# An antibody Fv against a Rhodobacterales metal-binding protein

An arginine on one strand of the target, a metal-binding protein from Rhodobacterales, marked the binding site. In the starting antibody Fv it was met by heavy-chain glutamates and flanked by a phenylalanine ring.

Target sequence: MRPEKGDAVISVCANCEGGVALYEALGALVGDEPLRLVPCMNACAQGGALAIREPGREAYLFGGVSAAMAPDLVTFLRLYRAAPKGRIEDARPMGALRHCLIGRIPA

Starting Fv: VH: QVQLVQSGAEVKKPGASVKVSCKASGYTFTSYFMHWVRQAPGQGLEWMGEIFPSDGDTNYNEKFKSRVTMTRDTSTSTVYMELSSLRSEDTAVYYCARESSRIGLTLWGQGTTVTVSS VL: DIQMTQSPSSLSASVGDRVTITCRASQGIYKFLAWYQQKPGKAPKLLIYSASKLHTGVPSRFSGSGSGTDFTFTISSLQPEDIATYYCQQYFITIWTFGQGTKLEIK

Structure prediction before any mutation:
């Protein structure tokens, strides 16, 4: 049984080193959430940049994300859906991804 | 079942506006990007832009950006494309098409013919 | 913007022939290329995505290959119902672009 589909859009920087690999790895793990390659997010300093947004929820920008962190991003999505307004108070379950946060944009 | 049904043919004069509707059924309307593609008589396909129905966020082809507006009504599962300041070269069939993530435009409306004549 | 150039613009072939259409992108798009078929008076129909993957229900005589900038679409044995115009389309970045189309006729 699949959990309720969320309306989050996952955007991966197409031009960052490792971005296409991250897109492919994440695509293998997420359901039918919109997963898009987008032009430069100006956050590529250490590798893949990735943004998650959903209406009524905080948006998150990560940088330095590797394809190996795709499972941590699935964990992020579960926490994000469960959190009021998408605001995650405890990042520890996200593993290495928790160190990649560049910013949050209030809903 | 799963379908996109567009509004009927329109005849307009230069300088007018047209608003084409595209009603979705059989799937979760807010979860998939909707695109608009047009085709002038005897010509190829031209991508006009996209809308994400959940938040109404749009991304337009620069060619149309000053004249196109895409909107949606989540209560009726309908997207709209409005093109203003019509010219004769805007005569075309206008399609809505739903994106399946990582695959492409897998579901198309039947098309709406817009004719612009003086 | 990424321009997509198809070759040839039109061709005629006999039933049973192998038909090849090429598509060139103005910059690298990895494998994020789709092929559409459009029969007269109808909306386009997706045939191939990810350069080489057949969409559900598409006959196996259709195939695609390539990556980067150069892509090929093949019909292994042309059938009468394959009279159509064929379009390539890049979906690597969010301003999507189509090739100009290849009109295929039966001799």
């Amino acid at each position: 049984m699949r959990p309720e589909k969320g309306d989050a859009v996952i955007s991966v920087c197409a031009n960052c080193e490792g971005g296409v690999a991250l897109y492919e790895a994440l695509g293998a793990l997420v359901g039918d959430e919109p997963l898009r390659l987008v032009p430069c997010m100006n956050a590529c300093a250490q590798g893949g940049a990735l943004a998650i947004r959903e209406p009524g929820r905080e948006a998150y920008l990560f940088g330095g994300v590797s394809a190996a962190m795709a499972p941590d991003l699935v964990t992020f999505l579960r926490l994000y859906r469960a959190a009021p307004k998408g605001r995650i108070e405890d990042a520890r379950p996200m593993g290495a991804l928790r160190h990649c946060l560049i910013g949050r944009i209030p809903a | 079942q799963v379908q996109l049904v567009q509004s009927g043919a329109e005849v307009k004069k230069p300088g007018a506006s047209v608003k084409v509707s595209c009603k979705a059924s059989g799937y979760t309307f807010t979860s998939y990007f909707m695109h608009w593609v047009r085709q002038a008589p005897g010509q190829g396909l031209e991508w006009m832009g996209e809308i994400f129905p959940s938040d109404g966020d749009t991304n337009y082809n620069e060619k149309f950006k000053s004249r196109v507006t895409m909107t949606r009504d989540t209560s009726t599962s309908t997207v709209y494309m409005e093109l203003s300041s019509l010219r004769s070269e805007d005569t075309a069939v206008y399609y809505c098409a739903r994106e399946s993530s990582r695959i492409g435009l897998t579901l198309w409306g039947q098309g709406t013919t817009v004719t612009v004549s003086s | 913007d990424i321009q997509m150039t198809q070759s040839p613009s039109s061709l005629s072939a006999s039933v049973g022939d192998r038909v090849t259409i090429t598509c060139r992108a103005s910059q690298g798009i990895y494998k994020f290329l789709a092929w559409y078929q459009q029969k007269p008076g109808k909306a386009p129909k997706l045939l191939i995505y990810s350069a080489s993957k057949l969409h559900t229900g598409v006959p196996s005589r259709f195939s695609g290959s390539g990556s980067g900038t150069d892509f090929t679409f093949t019909i292994s044995s042309l059938q009468p119902e394959d009279i159509a115009t064929y379009y390539c389309q890049q979906y690597f970045i969010t301003i999507w672009t189509f090739g100009q189309g290849t009109k295929l006729e039966i001799k």

All structures and binding effects were computed with a model, and none was measured. Residues are numbered sequentially along each chain, not by an antibody scheme.

That arginine, target R36, formed salt bridges with heavy-chain E50 and E99, while target R53 paired with heavy-chain D55 and D57. Heavy-chain F33 and F52 covered target V9 and P34, and CDR-H3 hydrogen-bonded to the target backbone between G31 and L35. Light-chain aromatic residues lay over target A14, V20, Y23 and L37. The starting Fv was the first running best.

## CDR-H3 and the CDR1 loops

The first mutant combined heavy-chain S101→T and R102→W. The serine had hydrogen-bonded to the backbone of target L35. The arginine had rested against target G27 and L35 and bonded to the backbone of G31 and E33. Against the running best, the pair was predicted to leave a far poorer binder. The model could not place this Fv reliably, so there were no new contacts to read. Tryptophan probably could not reproduce the arginine's hydrogen bonds, though the threonine may also have contributed.

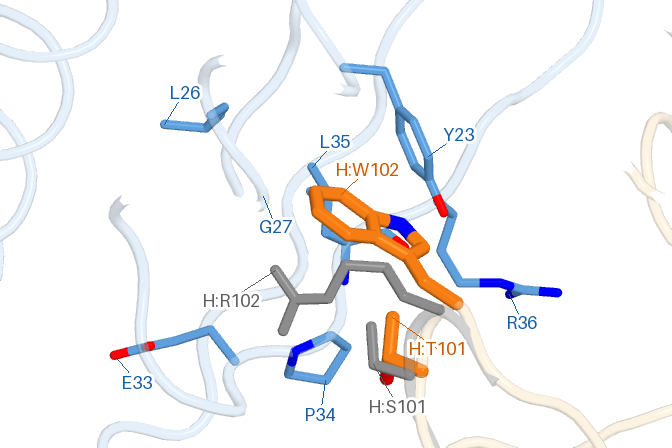
Heavy-chain S101→T and R102→W laid onto the earlier pose, with old side chains in gray, new ones in orange, and target residues including G27, E33 and L35 in blue. These views use one predicted model apiece and draw its polar contacts as dashes; the description keeps to bonds found in a majority of the models.

Heavy-chain S31→P came with light-chain K31→H. The serine had hydrogen-bonded to target D7, and the lysine had formed a salt bridge with target E24. With these changes, the modelled complex seemed more tightly bound, and it became the running best. The proline lay against target K5 and D7, and the histidine both touched and hydrogen-bonded to E24, although heavy-chain F33 lost contact with target P34. Proline may have stiffened CDR-H1, or histidine may have fitted the target helix more closely; their effects were not separated.

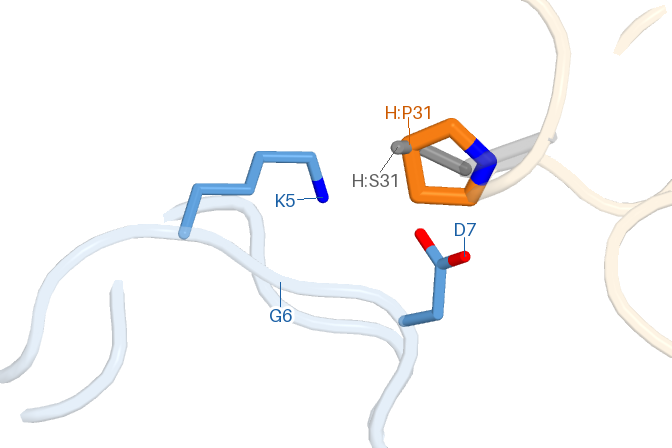
Heavy-chain S31→P beside target K5, G6 and D7.

Heavy-chain S101→I replaced a serine that now hydrogen-bonded to the backbone of target E33 and L35. The predicted outcome for engagement of the target was a loss. Isoleucine made nonpolar contact with target D32, E33 and P34, but the hydrogen bonds were gone. A small hydroxyl group apparently suited this exposed backbone better than a branched hydrocarbon, and the serine stayed.

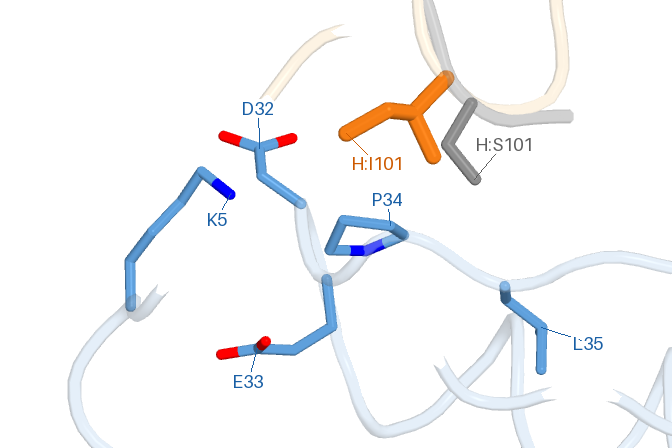
Heavy-chain S101→I beside target D32, E33, P34 and L35.

Light-chain Y30→R and H31→Y altered the tyrosine lying on target V20 and the histidine bonded to target E24. Against the running best, they were predicted to give a poorer binder. The arginine still reached V20, and the new tyrosine touched V20 and E24 and kept a hydrogen bond to the glutamate. These contacts did not explain the loss, although a flexible, charged side chain may cover a valine less well than a ring does.

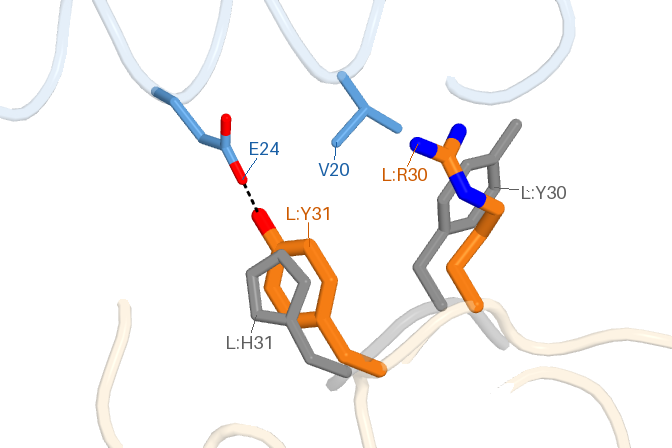
Light-chain Y30→R and H31→Y facing target V20 and E24.

Heavy-chain F33→Y was paired with light-chain H31→G. The phenylalanine had touched target V9 and R36, and the histidine had engaged target E24. With both changes, the computed complex seemed more loosely bound. The tyrosine stayed against R36 and hydrogen-bonded to it but left V9, while the glycine made no lasting contact. Leaving E24 without its partner was a plausible cost, though this mutant alone could not establish that.

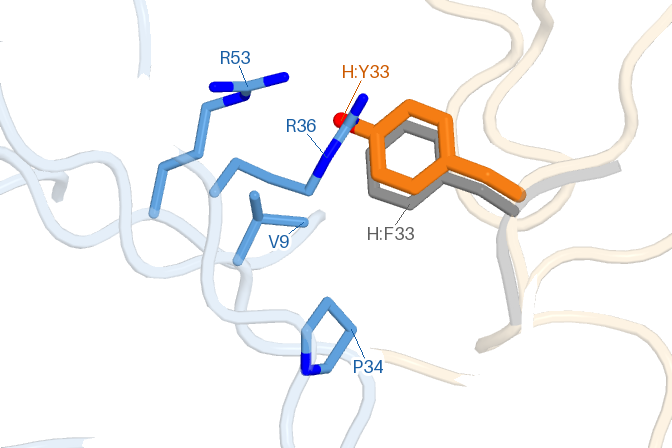
Heavy-chain F33→Y among target V9, P34, R36 and R53.

## The heavy-chain loops and the rim of the site

The next mutant carried heavy-chain S54→V and R102→L. In the running best, the serine touched and hydrogen-bonded to target D7, and the arginine lay along target Y23 and G27 and bonded to the backbone of G31. The predicted outcome for engagement was a large loss. No dependable binding geometry emerged. Neither new side chain can donate a hydrogen bond, so polar interactions may have failed at either position.

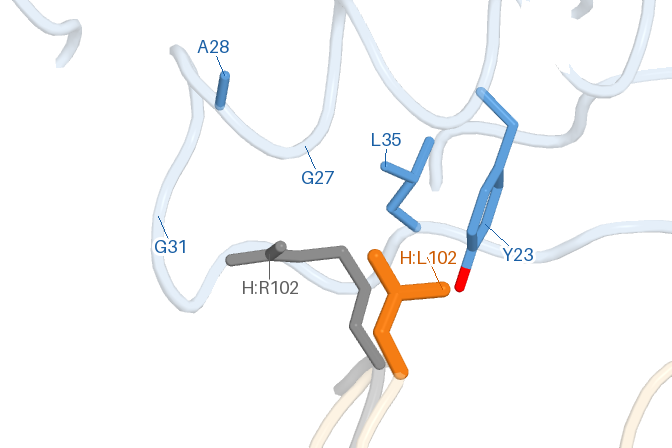
Heavy-chain R102→L laid onto the earlier pose, near target Y23, G27, G31 and L35.

Heavy-chain Y32→F and light-chain Y30→K replaced tyrosines that touched target K5 and V20, respectively. Against the running best, the result was predicted to be a poorer binder. Each new residue kept the same partner, so the contacts offered no explanation. This mutant shared with the earlier light-chain Y30→R mutant a positive charge beside V20, which hinted at a preference for the ring, but neither change had been made alone.

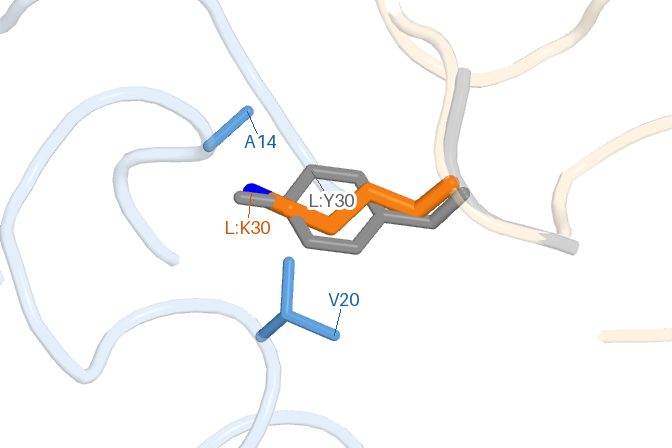
Light-chain Y30→K near target A14 and V20.

Heavy-chain R102→K, on its own, replaced the arginine that met target Y23, G27 and the G31 backbone. With lysine, the modelled complex seemed about as tightly bound, and the arginine was retained. The lysine hydrogen-bonded to the backbone of target G27, V30 and G31 and lay against G27 and L35, while heavy-chain T28 picked up target K5. A long side chain with a positive, hydrogen-donating tip seemed to be what these backbone carbonyls needed, and either residue could supply it.

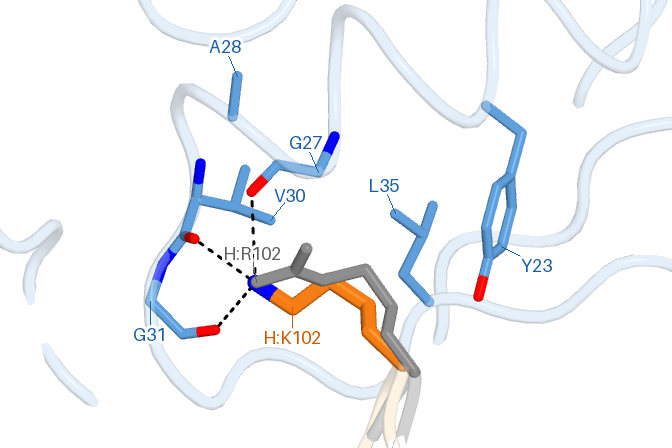
Heavy-chain R102→K beside target G27, V30, G31 and L35.

Heavy-chain S54→N and R102→F again changed the serine at target D7 and the arginine at the end of the target helix. The computed outcome for engagement was a large loss, and the position of the Fv on the target was uncertain. Asparagine can still hydrogen-bond, whereas a phenyl ring offers carbonyls no comparable donor. Tryptophan, leucine and phenylalanine at heavy-chain 102 had all accompanied steep losses while lysine had not. That pointed to the missing charged tip, although each had come with a second change.

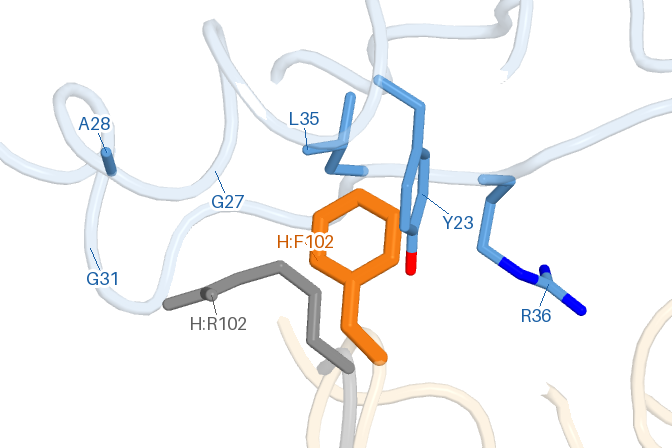
Heavy-chain R102→F laid onto the earlier pose, near target Y23, G27, G31 and L35.

## Around target V9, P34 and R36

Heavy-chain F33→M and H35→S replaced the ring against target V9 and R36 and a histidine that only grazed R36. Against the running best, they were predicted to leave a much poorer binder. Methionine kept contact with R36 but not V9, and the serine had no consistent partner on the target. Removing both rings may have loosened the surroundings of R36 and its salt bridges, besides uncovering part of V9.

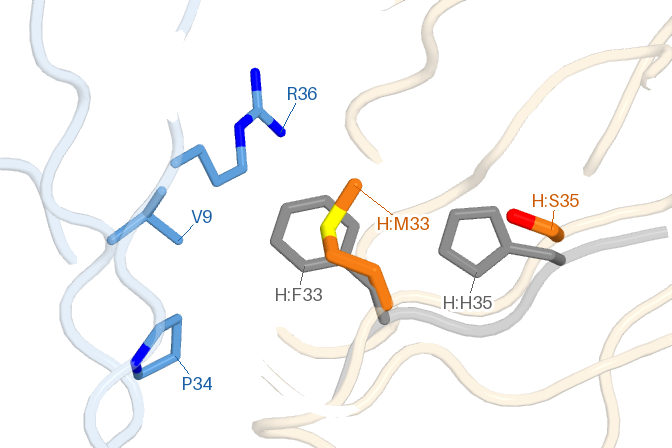
Heavy-chain F33→M and H35→S near target V9, P34 and R36.

Heavy-chain F52→E came with heavy-chain S101→P. The phenylalanine had covered target D7, V9 and P34, and the serine had bonded to the backbone of target E33 and L35. With this pair, the predicted complex seemed more loosely bound. The glutamate formed a salt bridge with target R53 but gave up the ring's contacts, and the proline merely brushed target D32 and E33. An added charge pair apparently did not repay the lost nonpolar cover and backbone hydrogen bonds.

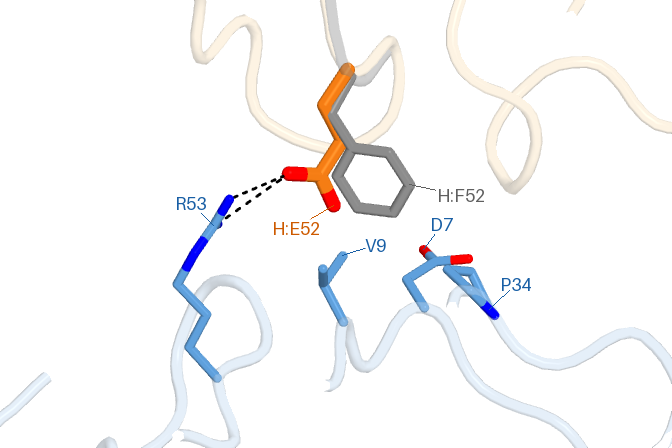
Heavy-chain F52→E among target D7, V9, P34 and R53.

Heavy-chain F52→Y added a hydroxyl to the same ring over target D7, V9 and P34. The predicted outcome for engagement was an improvement, and this mutant became the running best. Tyrosine stayed on V9 and P34 and hydrogen-bonded to the backbone of D7, and heavy-chain F33 regained contact with P34. As the only change, it could be credited with the gain, probably because it added a polar anchor while preserving the aromatic fit.

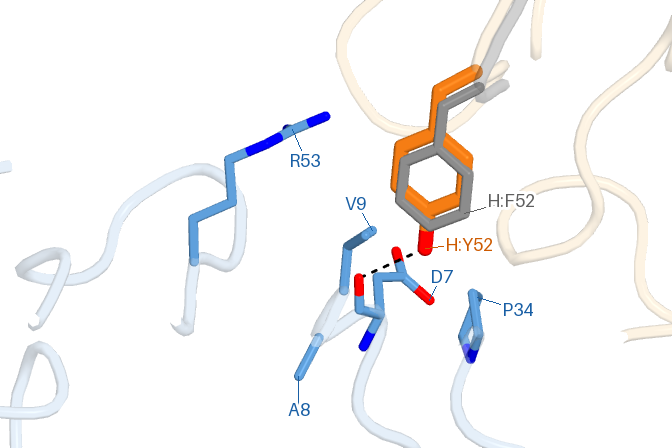
Heavy-chain F52→Y beside target D7, A8, V9 and P34.

## The light-chain face and its heavy-chain neighbors

Light-chain Y30→F and F32→P changed the tyrosine on target V20 and the phenylalanine spanning target V20, Y23 and L37. Against the running best, they were predicted to make a far poorer binder. The new phenylalanine still met V20, but the proline held no stable contact, and light-chain H31 no longer nestled against target E24. Proline was the likelier cause, since it removed a ring from a hydrophobic patch and may have distorted CDR-L1, but it was not tested alone.

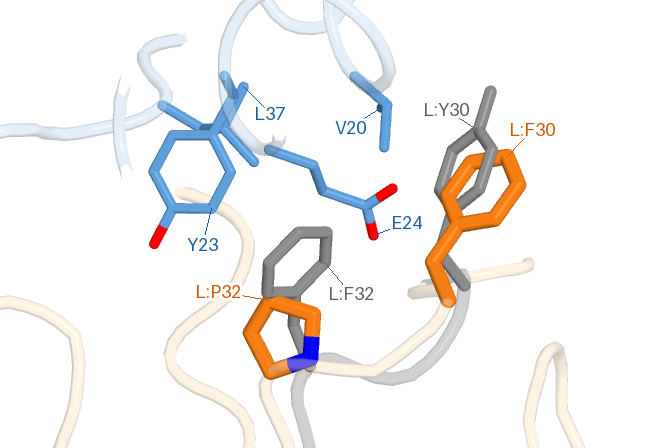
Light-chain Y30→F and F32→P facing target V20, Y23, E24 and L37.

Light-chain I93→L reshaped a side chain that only skimmed target A14, L37, V38 and P39. With leucine, the modelled complex seemed about as tightly bound. The leucine settled against L37 and V38, but closer hydrocarbon contact here appeared to be worth little, and the change was not carried forward.

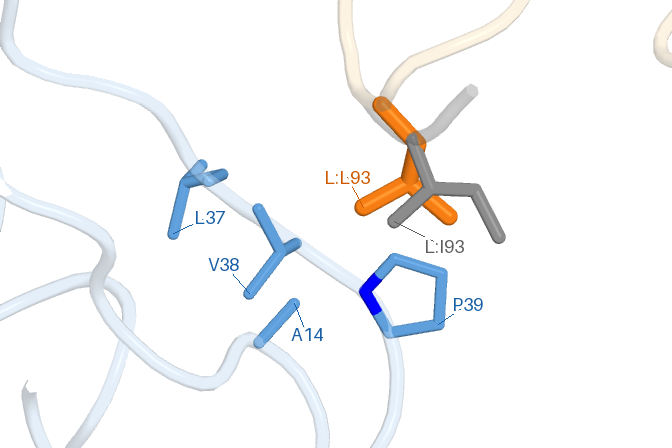
Light-chain I93→L near target A14, L37, V38 and P39.

Light-chain F32→Y put a hydroxyl on the ring covering target V20, Y23 and L37. The computed outcome for engagement was essentially no change. Tyrosine kept those contacts and hydrogen-bonded to target E24, while light-chain H31 lost its close packing with that glutamate. The gain and the loss may have cancelled, and phenylalanine remained.

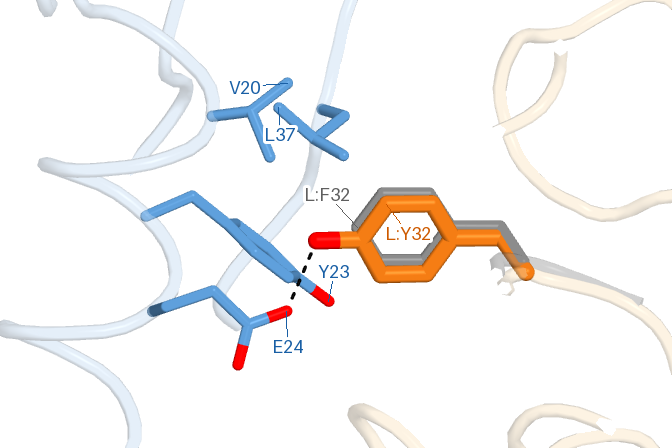
Light-chain F32→Y beside target V20, Y23, E24 and L37.

Heavy-chain F33→Y was then made alone, at a ring that now touched target V9, P34 and R36. Against the running best, it was predicted to leave binding about unchanged, and it was not kept. Tyrosine touched the same residues and formed no hydrogen bond to the target. This suggested that light-chain H31→G had been the costly half of the earlier pair, although both the background and the tyrosine's contacts had differed then.

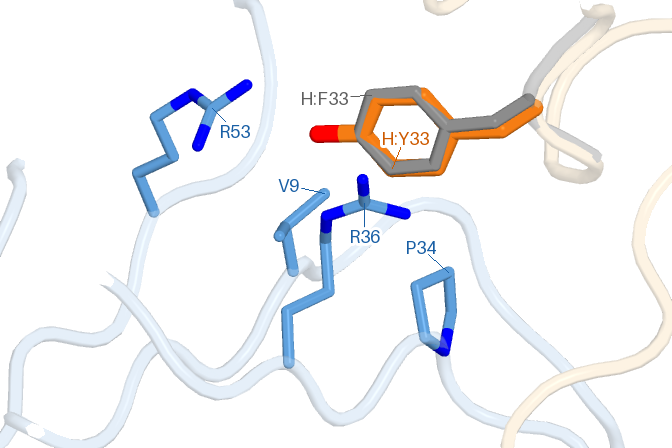
Heavy-chain F33→Y with target V9, P34, R36 and R53.

Heavy-chain S100→E was combined with light-chain I93→T. The serine had no persistent target contact, and the isoleucine lay at the fringe of target A14, L37, V38 and P39. With these changes, the modelled complex seemed more tightly bound, and both were carried forward. Threonine sat against V38 and P39, while the glutamate also lacked a regular partner on the target. The contacts explained little. The smaller threonine may have fitted this edge better, or the glutamate may have acted indirectly through loop shape or charge.

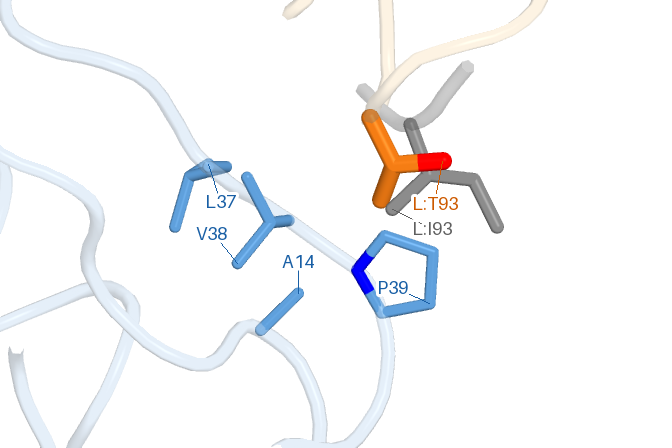
Light-chain I93→T near target A14, L37, V38 and P39.

## The whole interface

The best design overall carried heavy-chain S31→P, F52→Y and S100→E with light-chain K31→H and I93→T. It was predicted to bind far better than the starting Fv, and its interface was modelled with confidence.

Final Fv: VH: QVQLVQSGAEVKKPGASVKVSCKASGYTFTPYFMHWVRQAPGQGLEWMGEIYPSDGDTNYNEKFKSRVTMTRDTSTSTVYMELSSLRSEDTAVYYCAREESRIGLTLWGQGTTVTVSS VL: DIQMTQSPSSLSASVGDRVTITCRASQGIYHFLAWYQQKPGKAPKLLIYSASKLHTGVPSRFSGSGSGTDFTFTISSLQPEDIATYYCQQYFTTIWTFGQGTKLEIK

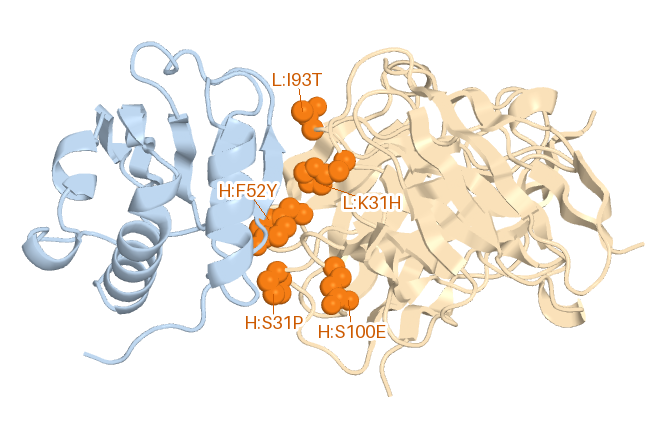
The whole final complex, with the target in pale blue, the binder in pale orange, and side chains that differ from the start as orange spheres.

The predictions favored a binder that met the target's exposed backbone from G27 to L35 with hydrogen-bond donors: a small serine at heavy-chain 101, and arginine or lysine at 102. Over target V9 and P34 they favored rings, with phenylalanine or tyrosine at heavy-chain 33 and tyrosine at 52, whose hydroxyl could reach the target D7 backbone. Heavy-chain E50, E99, D55 and D57 still paired with target R36 and R53 in the final design, though no mutant tested them.

On the light chain, the favored arrangement was tyrosine at 30, phenylalanine or tyrosine at 32 over target V20, Y23 and L37, and histidine at 31 facing target E24. That histidine and heavy-chain P31 were favored as a pair, as were light-chain T93 and heavy-chain E100.

The predictions argued against hydrophobic replacements at heavy-chain 101 and 102, and against trading interface rings for charged, flexible or very small residues or for proline. Much of that evidence came from paired changes, so it spoke more firmly about the pattern than about any single residue.